A helical isoleucine, flanked by acidic side chains, marks the binding site on this target, a Nudix hydrolase domain-containing protein from Candidatus Uhrbacteria. Beside it runs an exposed strand edge. All structures and binding effects described here are computed, and none is an experimental result.

Target sequence: MATRREVSSGGIVFKVTKKGVAVAFIRDSVGKWTFPKGHVERGETIERTARREVREETALKNLRLVRKLGKITITFEDRHVRKGDTVVKDIHYFLFEAPPNARVKRLVPMESGEQIQAARWVGLKETNQLSAYEDMEIIVEKAVLLIARQVRKRHKKNPFS

Starting minibinder: MIIFSFSSRDDDGRRRRIKVELYDEPPNPSERIRILEKAIKFFKRNGGNLSEVEKELRDFFKD

Modelled complex:
Amino acid sequence: MATRREVSSGGIVFKVTKKGVAVAFIRDSVGKWTFPKGHVERGETIERTARREVREETALKNLRLVRKLGKITITFEDRHVRKGDTVVKDIHYFLFEAPPNARVKRLVPMESGEQIQAARWVGLKETNQLSAYEDMEIIVEKAVLLIARQVRKRHKKNPFS
Amino acid sequence: MIIFSFSSRDDDGRRRRIKVELYDEPPNPSERIRILEKAIKFFKRNGGNLSEVEKELRDFFKD
């Protein structure tokens, strides 16, 4: 029996606009709303991986690193390819800020041939409810709290508009 | 750093262990409570290690 380790990294991205705070979401291949992530490639840091995956899945670039959020480790027994092996998946998450005018792009085809947008900006208040994966709930709550703090700091420095 | 550890089942009923490590803590008690509430909710839903819930509650009452 052996242990297989997989390492991924992803990003939660927000922007601050005149209308408020928005958080970038993607719809994954099973139709659930979540955040970009993917495997760390050879020679790539976990931060660079997160930036690359966000760009590949949403077209977002020019991101400011706000904070390393944390890591989710999922451990289970493989029951299919190498029965009895232990699989350990590490998934790192970062919080990034995008420019206020940033747009997301993630076009996927439907069966009709019509393309739909599988990425969108979602208000901060709706972020926890839209996030589909329960193992993400703690990371997402931390992100929401940190984003709110970022906005409060800016309001305090510039209370007049 | 806050560490939470849970057992859960995936969509196929396969048991898995989930560990969440947070690199910074929120600075005020109300933010910490919101994060802990999420952890407790996950534990109740999926069956986690009870001693870790007790540990997290104890940490909230530290001065």
């Amino acid at each position: 029996m052996a242990t297989r380790r997989e390492v991924s990294s992803g990003g939660i991205v927000f922007k601050v606009t005149k209308k408020g705070v928005a958080v970038a979401f993607i719809r994954d291949s099973v139709g659930k709303w979540t955040f970009p992530k993917g495997h760390v490639e050879r020679g790539e840091t976990i931060e660079r991986t997160a930036r690359r995956e966000v760009r590949e899945e949403t077209a977002l670039k020019n991101l400011r690193l706000v904070r390393k959020l944390g890591k989710i480790t999922i451990t289970f027994e493989d029951r299919h390819v190498r029965k009895g092996d232990t699989v350990v998946k590490d998934i790192h998450y970062f919080l990034f800020e995008a420019p206020p005018n940033a747009r997301v792009k993630r076009l996927v085809p439907m069966e009709s041939g019509e393309q739909i947008q599988a990425a969108r900006w979602v208000g901060l208040k709706e972020t926890n409810q839209l996030s589909a994966y329960e193992d993400m709930e703690i990371i997402v709550e931390k992100a929401v709290l940190l984003i709110a703090r970022q906005v409060r700091k800016r309001h305090k420095k510039n209370p007049f508009s | 750093m806050i560490i939470f550890s849970f057992s859960s089942r995936d969509d196929d009923g396969r048991r898995r262990r989930i560990k969440v490590e947070l690199y910074d803590e929120p600075p005020n008690p109300s933010e910490r409570i919101r994060i802990l509430e999420k952890a407790i909710k996950f534990f109740k839903r999926n069956g986690g290690n009870l001693s870790e819930v007790e540990k997290e509650l104890r940490d909230f009452f530290k001065d």

The binder's second strand pairs with the target's edge at Lys71, Thr73 and Thr75. Binder Phe4, Phe6, Val20 and Leu22 gather around that isoleucine, Ile138, while the binder's helix follows the target from Glu134 to Arg149. Each candidate carries swaps in the binder and is compared with the parent sequence, the best design so far.

The first candidate changes phenylalanine 4 to tyrosine and arginine 34 to tyrosine. Phe4 rests on target Ile138, while Arg34 forms a salt bridge with target Glu141 and touches Leu145. Put simply, the pair is predicted to loosen binding. Tyr4 still meets Ile138, and Tyr34 hydrogen-bonds to Glu141 but leaves Leu145. A hydroxyl near the hydrophobic patch or a rigid ring at 34 may fit poorly.

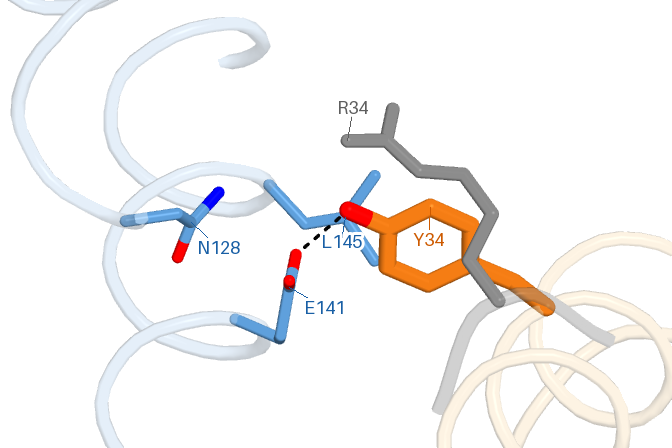
Arginine 34 to tyrosine near target Glu141 and Leu145, with the old side chain gray, the new one orange and target residues blue. In every panel, a dashed line is a polar contact in that particular model; a bond that most other predictions lack is treated as absent in the text.

Next come arginine 15 to lysine and proline 26 to leucine, at positions that only graze target Phe76 and Arg149, respectively. The variant's predicted affinity is maintained. Lys15 stays peripheral, and Leu26 reaches target Lys142 as binder Asp24 loses its backbone hydrogen bond to that residue. Gain and loss may cancel.

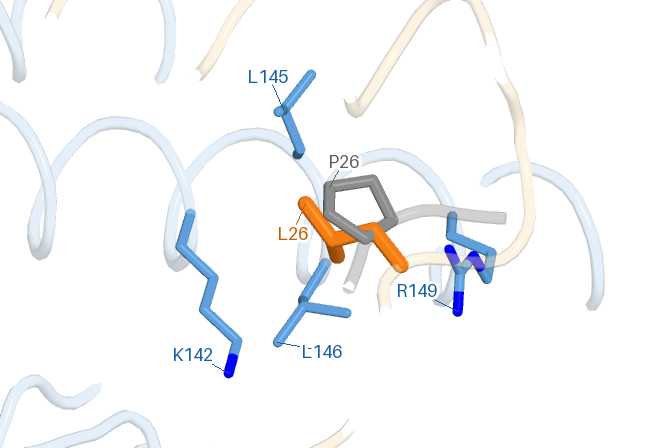
Proline 26 to leucine, with target Lys142, Leu145, Leu146 and Arg149.

Arginine 16 to glutamate is paired with proline 27 to leucine. Arg16 lies against target Ile74 and bridges to Asp135, and Pro27 leans on target Arg149. Against the parent sequence, modelled binding is about equivalent. Glu16 keeps Ile74 without the salt bridge, and Leu27 only brushes Arg149. A new bridge from binder Glu25 to target Arg67 may compensate.

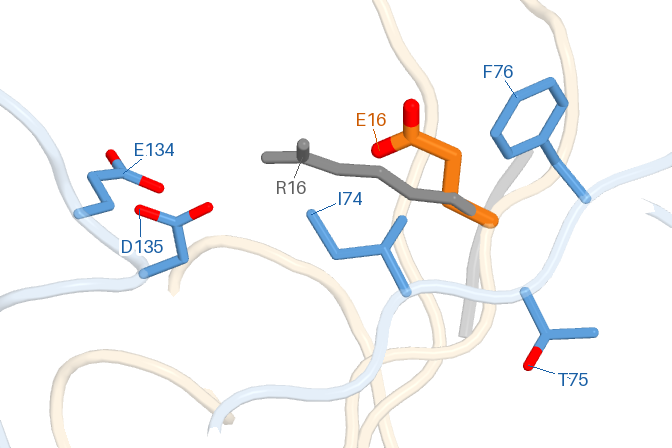
Arginine 16 to glutamate, with target Ile74, Phe76 and Asp135.

Another candidate combines lysine 19 to tyrosine with proline 26 to alanine. Lys19 meets target Thr73 through both backbone and side chain, whereas Pro26 skims target Arg149. The prediction counts this as a heavy loss for binding. No reliable bound arrangement emerges, so contacts cannot explain it. Since position 26 accepts leucine, a bulky ring within the paired strand is the likelier, though unproven, cause.

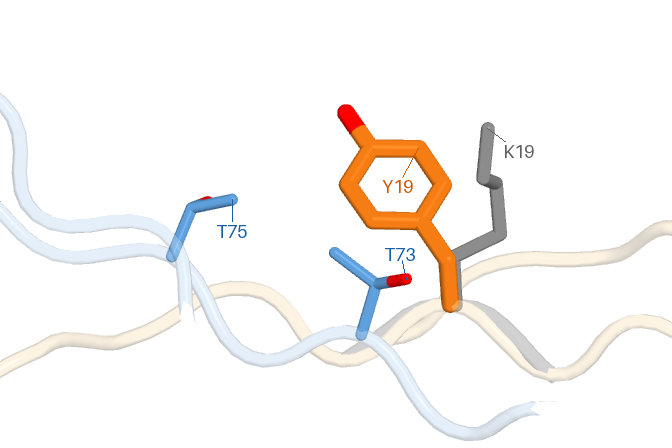
Lysine 19 to tyrosine, with target Thr73 and Thr75.

Arginine 17 to lysine comes with arginine 45 to glutamine. Arg17 lies against target Thr75 and bonds to its backbone, while Arg45 bridges to target Glu134 and Glu137. The swaps are neutral for predicted affinity. Lys17 preserves the backbone bond, and Gln45 gives up its bridges. Binder Lys41 now pairs with Glu137, perhaps standing in for the lost charge.

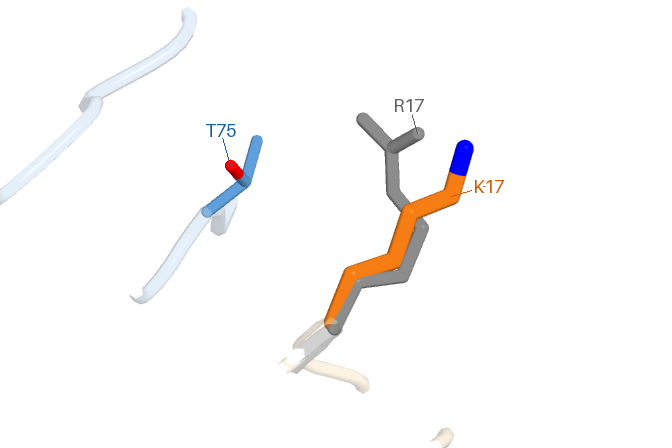
Arginine 17 to lysine beside target Thr75.

The next swaps are arginine 15 to proline and phenylalanine 42 to valine. Arg15 hardly reaches target Phe76, and Phe42 sits against target Glu134. Judged against the parent sequence, they confer improved predicted binding, and both are carried forward. Pro15 remains marginal, while Val42 touches Glu134 and Glu137. Binder Ser8 gains a hydrogen bond to Glu134, and binder Ile18 reaches target Ile74. The smaller valine may let the helix settle, or proline may stiffen the strand's start, but neither is tested alone.

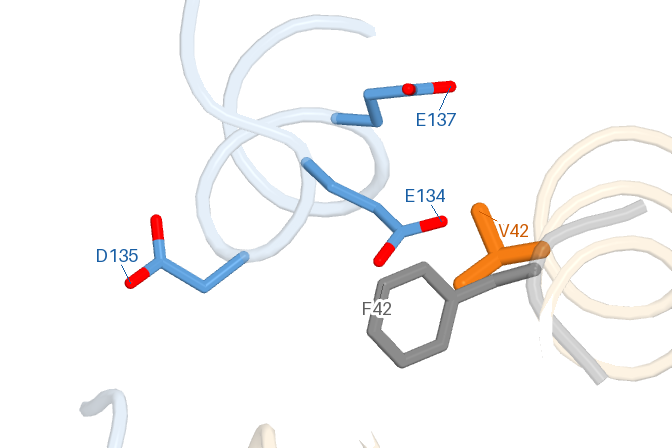
Phenylalanine 42 to valine, with target Glu134, Asp135 and Glu137.

On this new parent, tyrosine 23 to proline joins arginine 45 to serine. Tyr23 covers target Lys68 to Gly70 and bonds to the Leu69 backbone, and Arg45 bridges to target Glu134 and Glu137. In short, the binder is expected to hold about as tightly as before. Pro23, lacking an amide hydrogen, loses the backbone bond and keeps only Gly70, while Ser45 scarcely reaches Glu134. These outlying contacts appear dispensable.

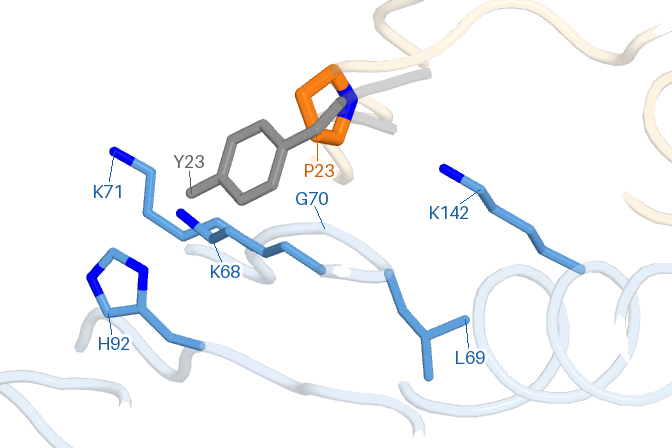
Tyrosine 23 to proline, with target Lys68, Leu69, Gly70 and His92.

Phenylalanine 4 to tyrosine returns, now with isoleucine 18 to arginine. Phe4 touches target Ile138, and Ile18 lies against target Ile74 and Asp135. The variant's computed affinity falls sharply. Tyr4 keeps its contact and Arg18 bridges to Asp135, but binder Arg16 loses its own bridge there. The links from binder Ser8 to target Glu134 and binder Asp11 to target Lys32 also disappear. A long, charged side chain may crowd this sheltered position, although Tyr4, present in an earlier weakened candidate, could share the blame.

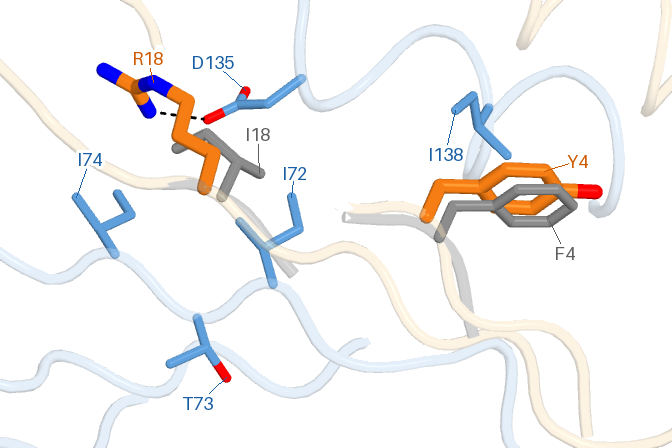
Isoleucine 18 to arginine and phenylalanine 4 to tyrosine, with target Ile74, Asp135 and Ile138.

Phenylalanine 6 to tyrosine is tested with proline 26 to aspartate. In this parent, Phe6 only brushes target Glu134, and Pro26 target Arg149. Relative to the parent sequence, predicted binding is stronger, and both swaps are kept. Tyr6 lightly touches Glu134, Asp135 and Ile138. Asp26 forms salt bridges with target Arg149 and Lys153, plus a backbone hydrogen bond to Arg149. An acid facing this basic patch is a plausible source of the gain, though Tyr6 may contribute.

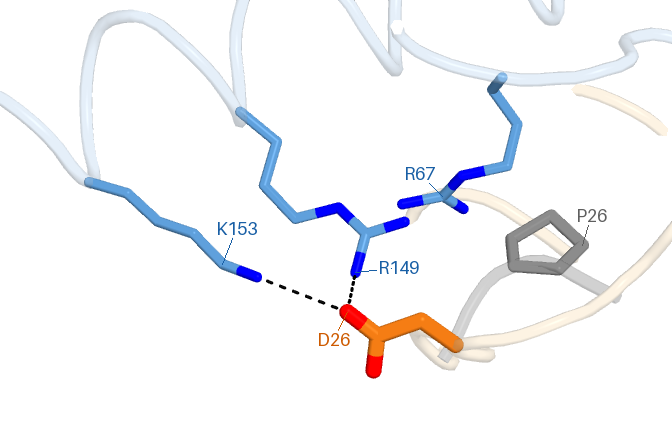
Proline 26 to aspartate near target Arg67, Arg149 and Lys153, with the old binder laid onto the new pose.

The updated parent receives lysine 38 to valine and lysine 44 to leucine. Lys38 lies across target Glu137, Ile138 and Glu141 and bridges to Glu137, while Lys44 has no lasting target contact. The pair rates as neutral for modelled binding. Val38 touches the same residues without the charge, and Leu44 stays clear. Filling the space at 38 seems to matter more than the bridge.

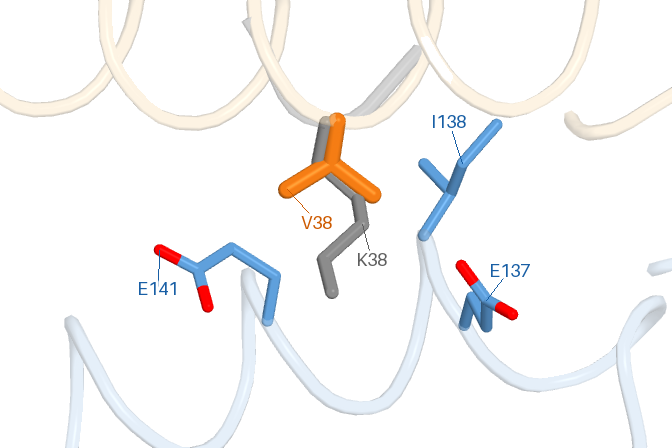
Lysine 38 to valine, with target Glu137, Ile138 and Glu141.

Glutamate 21 to alanine accompanies isoleucine 35 to valine. Glu21 holds target Lys71 by backbone pairing and a salt bridge, and Ile35 rests on target Lys142 and Leu145. These substitutions reduce predicted affinity. Ala21 retains only the backbone bond, Val35 loses Leu145, and binder Leu22 slips off target Ile139 and Lys142. Shortening both side chains probably thins the packing, with each one's share unresolved.

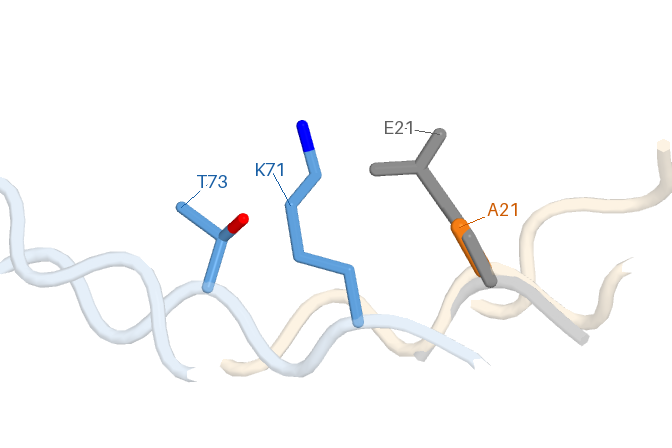
Glutamate 21 to alanine, with target Lys71 and Thr73.

A further candidate takes glutamate 21 to phenylalanine and leucine 22 to isoleucine. Glu21 pairs with target Lys71, and Leu22 nestles among target Ile138, Ile139 and Lys142. Measured against the parent's prediction, binding is essentially unchanged. Phe21 keeps the backbone bond and lies along Lys71, while Ile22 preserves leucine's contacts. Packing against the lysine's hydrocarbon stem may substitute for the salt bridge.

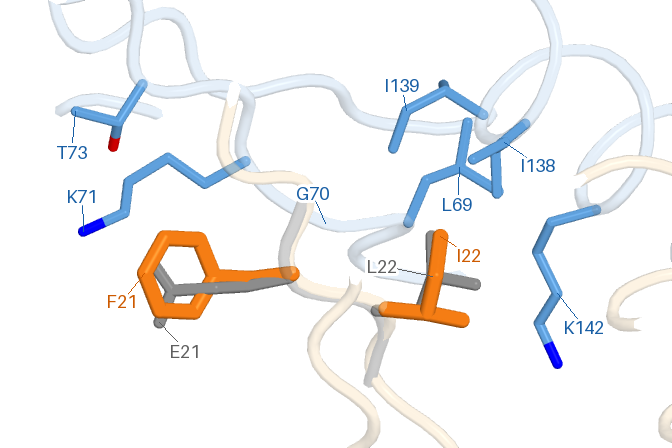
Leucine 22 to isoleucine and glutamate 21 to phenylalanine, with target Lys71, Ile138, Ile139 and Lys142.

Arginine 34 to serine and arginine 45 to alanine follow. Arg34 bridges to target Glu141 and touches Leu145, and Arg45 bridges to target Glu134 and Glu137. Simply put, the binder is predicted to stick much as before. Ser34 keeps Leu145, Ala45 loses contact, and binder Arg16 picks up Glu134. The lost bridges may be worth little because water competes for exposed charges. Losing the Glu141 bridge is thus unlikely to explain the Tyr34 candidate by itself.

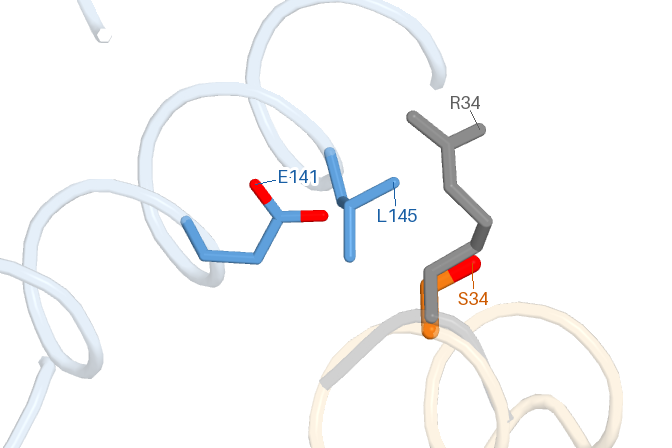
Arginine 34 to serine, with target Glu141 and Leu145.

Arginine 34 to serine is then paired with arginine 14 to asparagine. Arg34 meets target Glu141 and Leu145, while Arg14 sits against the like-charged target Arg79. This variant's expected affinity holds steady. Asn14 hydrogen-bonds to Arg79, and Ser34 again keeps only Leu145. Relieving the repulsion brings no evident net gain, perhaps because it occurs at the rim.

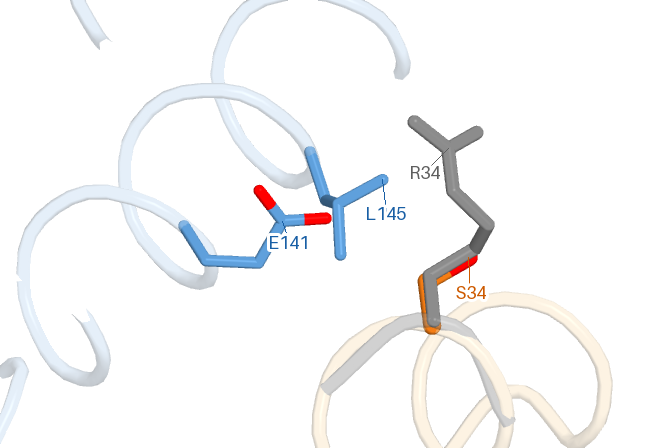
Arginine 34 to serine beside target Glu141 and Leu145.

Leucine 22 to valine is combined with tyrosine 23 to proline. Leu22 contacts target Ile138, Ile139 and Lys142, while Tyr23 spans target Lys68 to Gly70, with backbone bonds to Leu69 and Lys142. Compared with the parent sequence, computed binding is level. Val22 retains only Lys142, and Pro23 stays against Leu69 and Gly70, keeping the Lys142 bond. The contacts do not explain why the lost hydrophobic packing is tolerated.

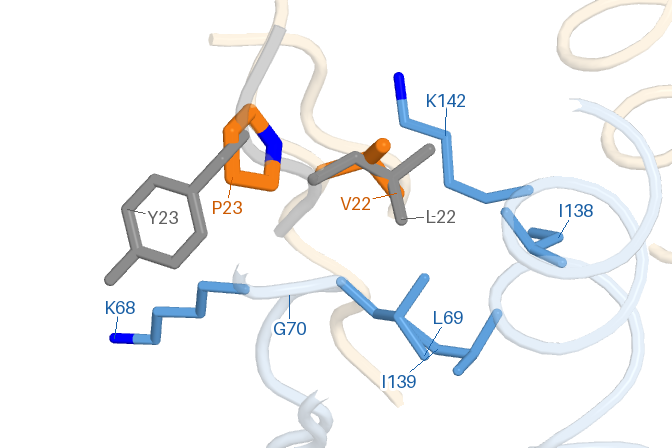
Tyrosine 23 to proline and leucine 22 to valine, with target Leu69, Gly70, Ile138 and Lys142.

Glutamate 31 to tyrosine is tried with arginine 45 to glutamine. Glu31 touches target Leu145 and bridges to Arg149, and Arg45 bridges to target Glu134 and Glu137. The prediction makes this pair a draw for binding. Tyr31 lies against target Lys142 and Leu145, while Gln45 just reaches Glu137. Aromatic packing may offset the lost charge pairs.

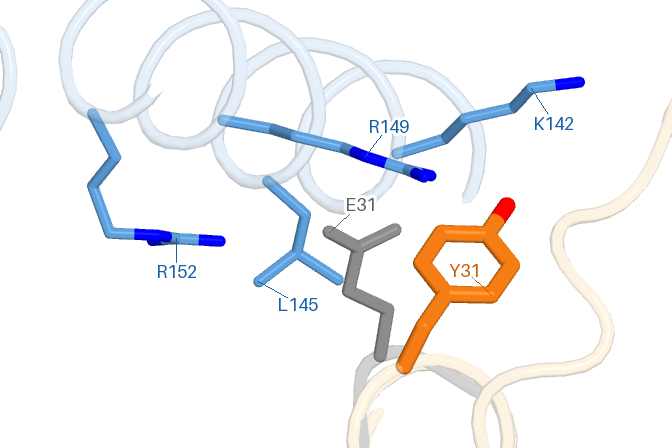
Glutamate 31 to tyrosine, with target Lys142, Leu145, Arg149 and Arg152.

The best design overall carries phenylalanine 6 to tyrosine, arginine 15 to proline, proline 26 to aspartate and phenylalanine 42 to valine. Its predicted binding is far better than the starting design's, and its interface is modelled with confidence.

Final sequence: MIIFSYSSRDDDGRPRRIKVELYDEDPNPSERIRILEKAIKVFKRNGGNLSEVEKELRDFFKD

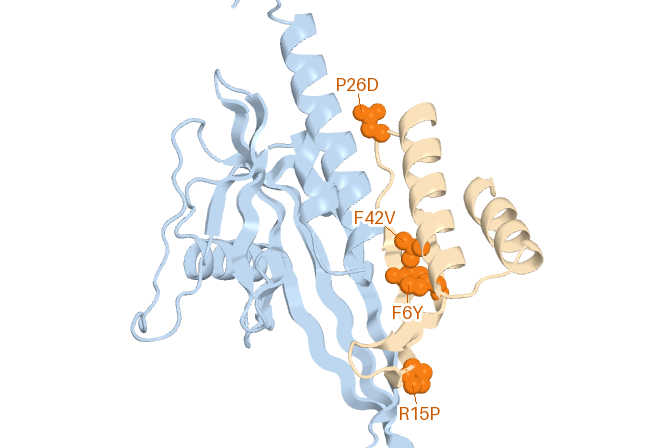
The final complex, with the target pale blue, the binder pale orange and side chains that differ from the start as orange spheres.

The predictions favor a binder that pairs its backbone, through positions 17, 19 and 21, with target Thr75, Thr73 and Lys71. They also favor hydrophobic side chains beside that strand: Phe4 and Val20 on target Ile138, Ile18 on Ile74, and Ile35 on Leu145. Position 21 accepts an acid or an aromatic ring against target Lys71, and position 22 accepts leucine, isoleucine or valine. The gains come with Val42 near the target's acidic patch, together with Pro15, and with Asp26 facing target Arg149 and Lys153, together with Tyr6. Salt bridges from binder positions 16, 31, 34, 38 and 45 appear replaceable.

The changes to avoid, each seen only in paired swaps, are tyrosine at binder positions 4, 19 or 34, arginine at 18, alanine at 26, and shortening 21 and 35 together.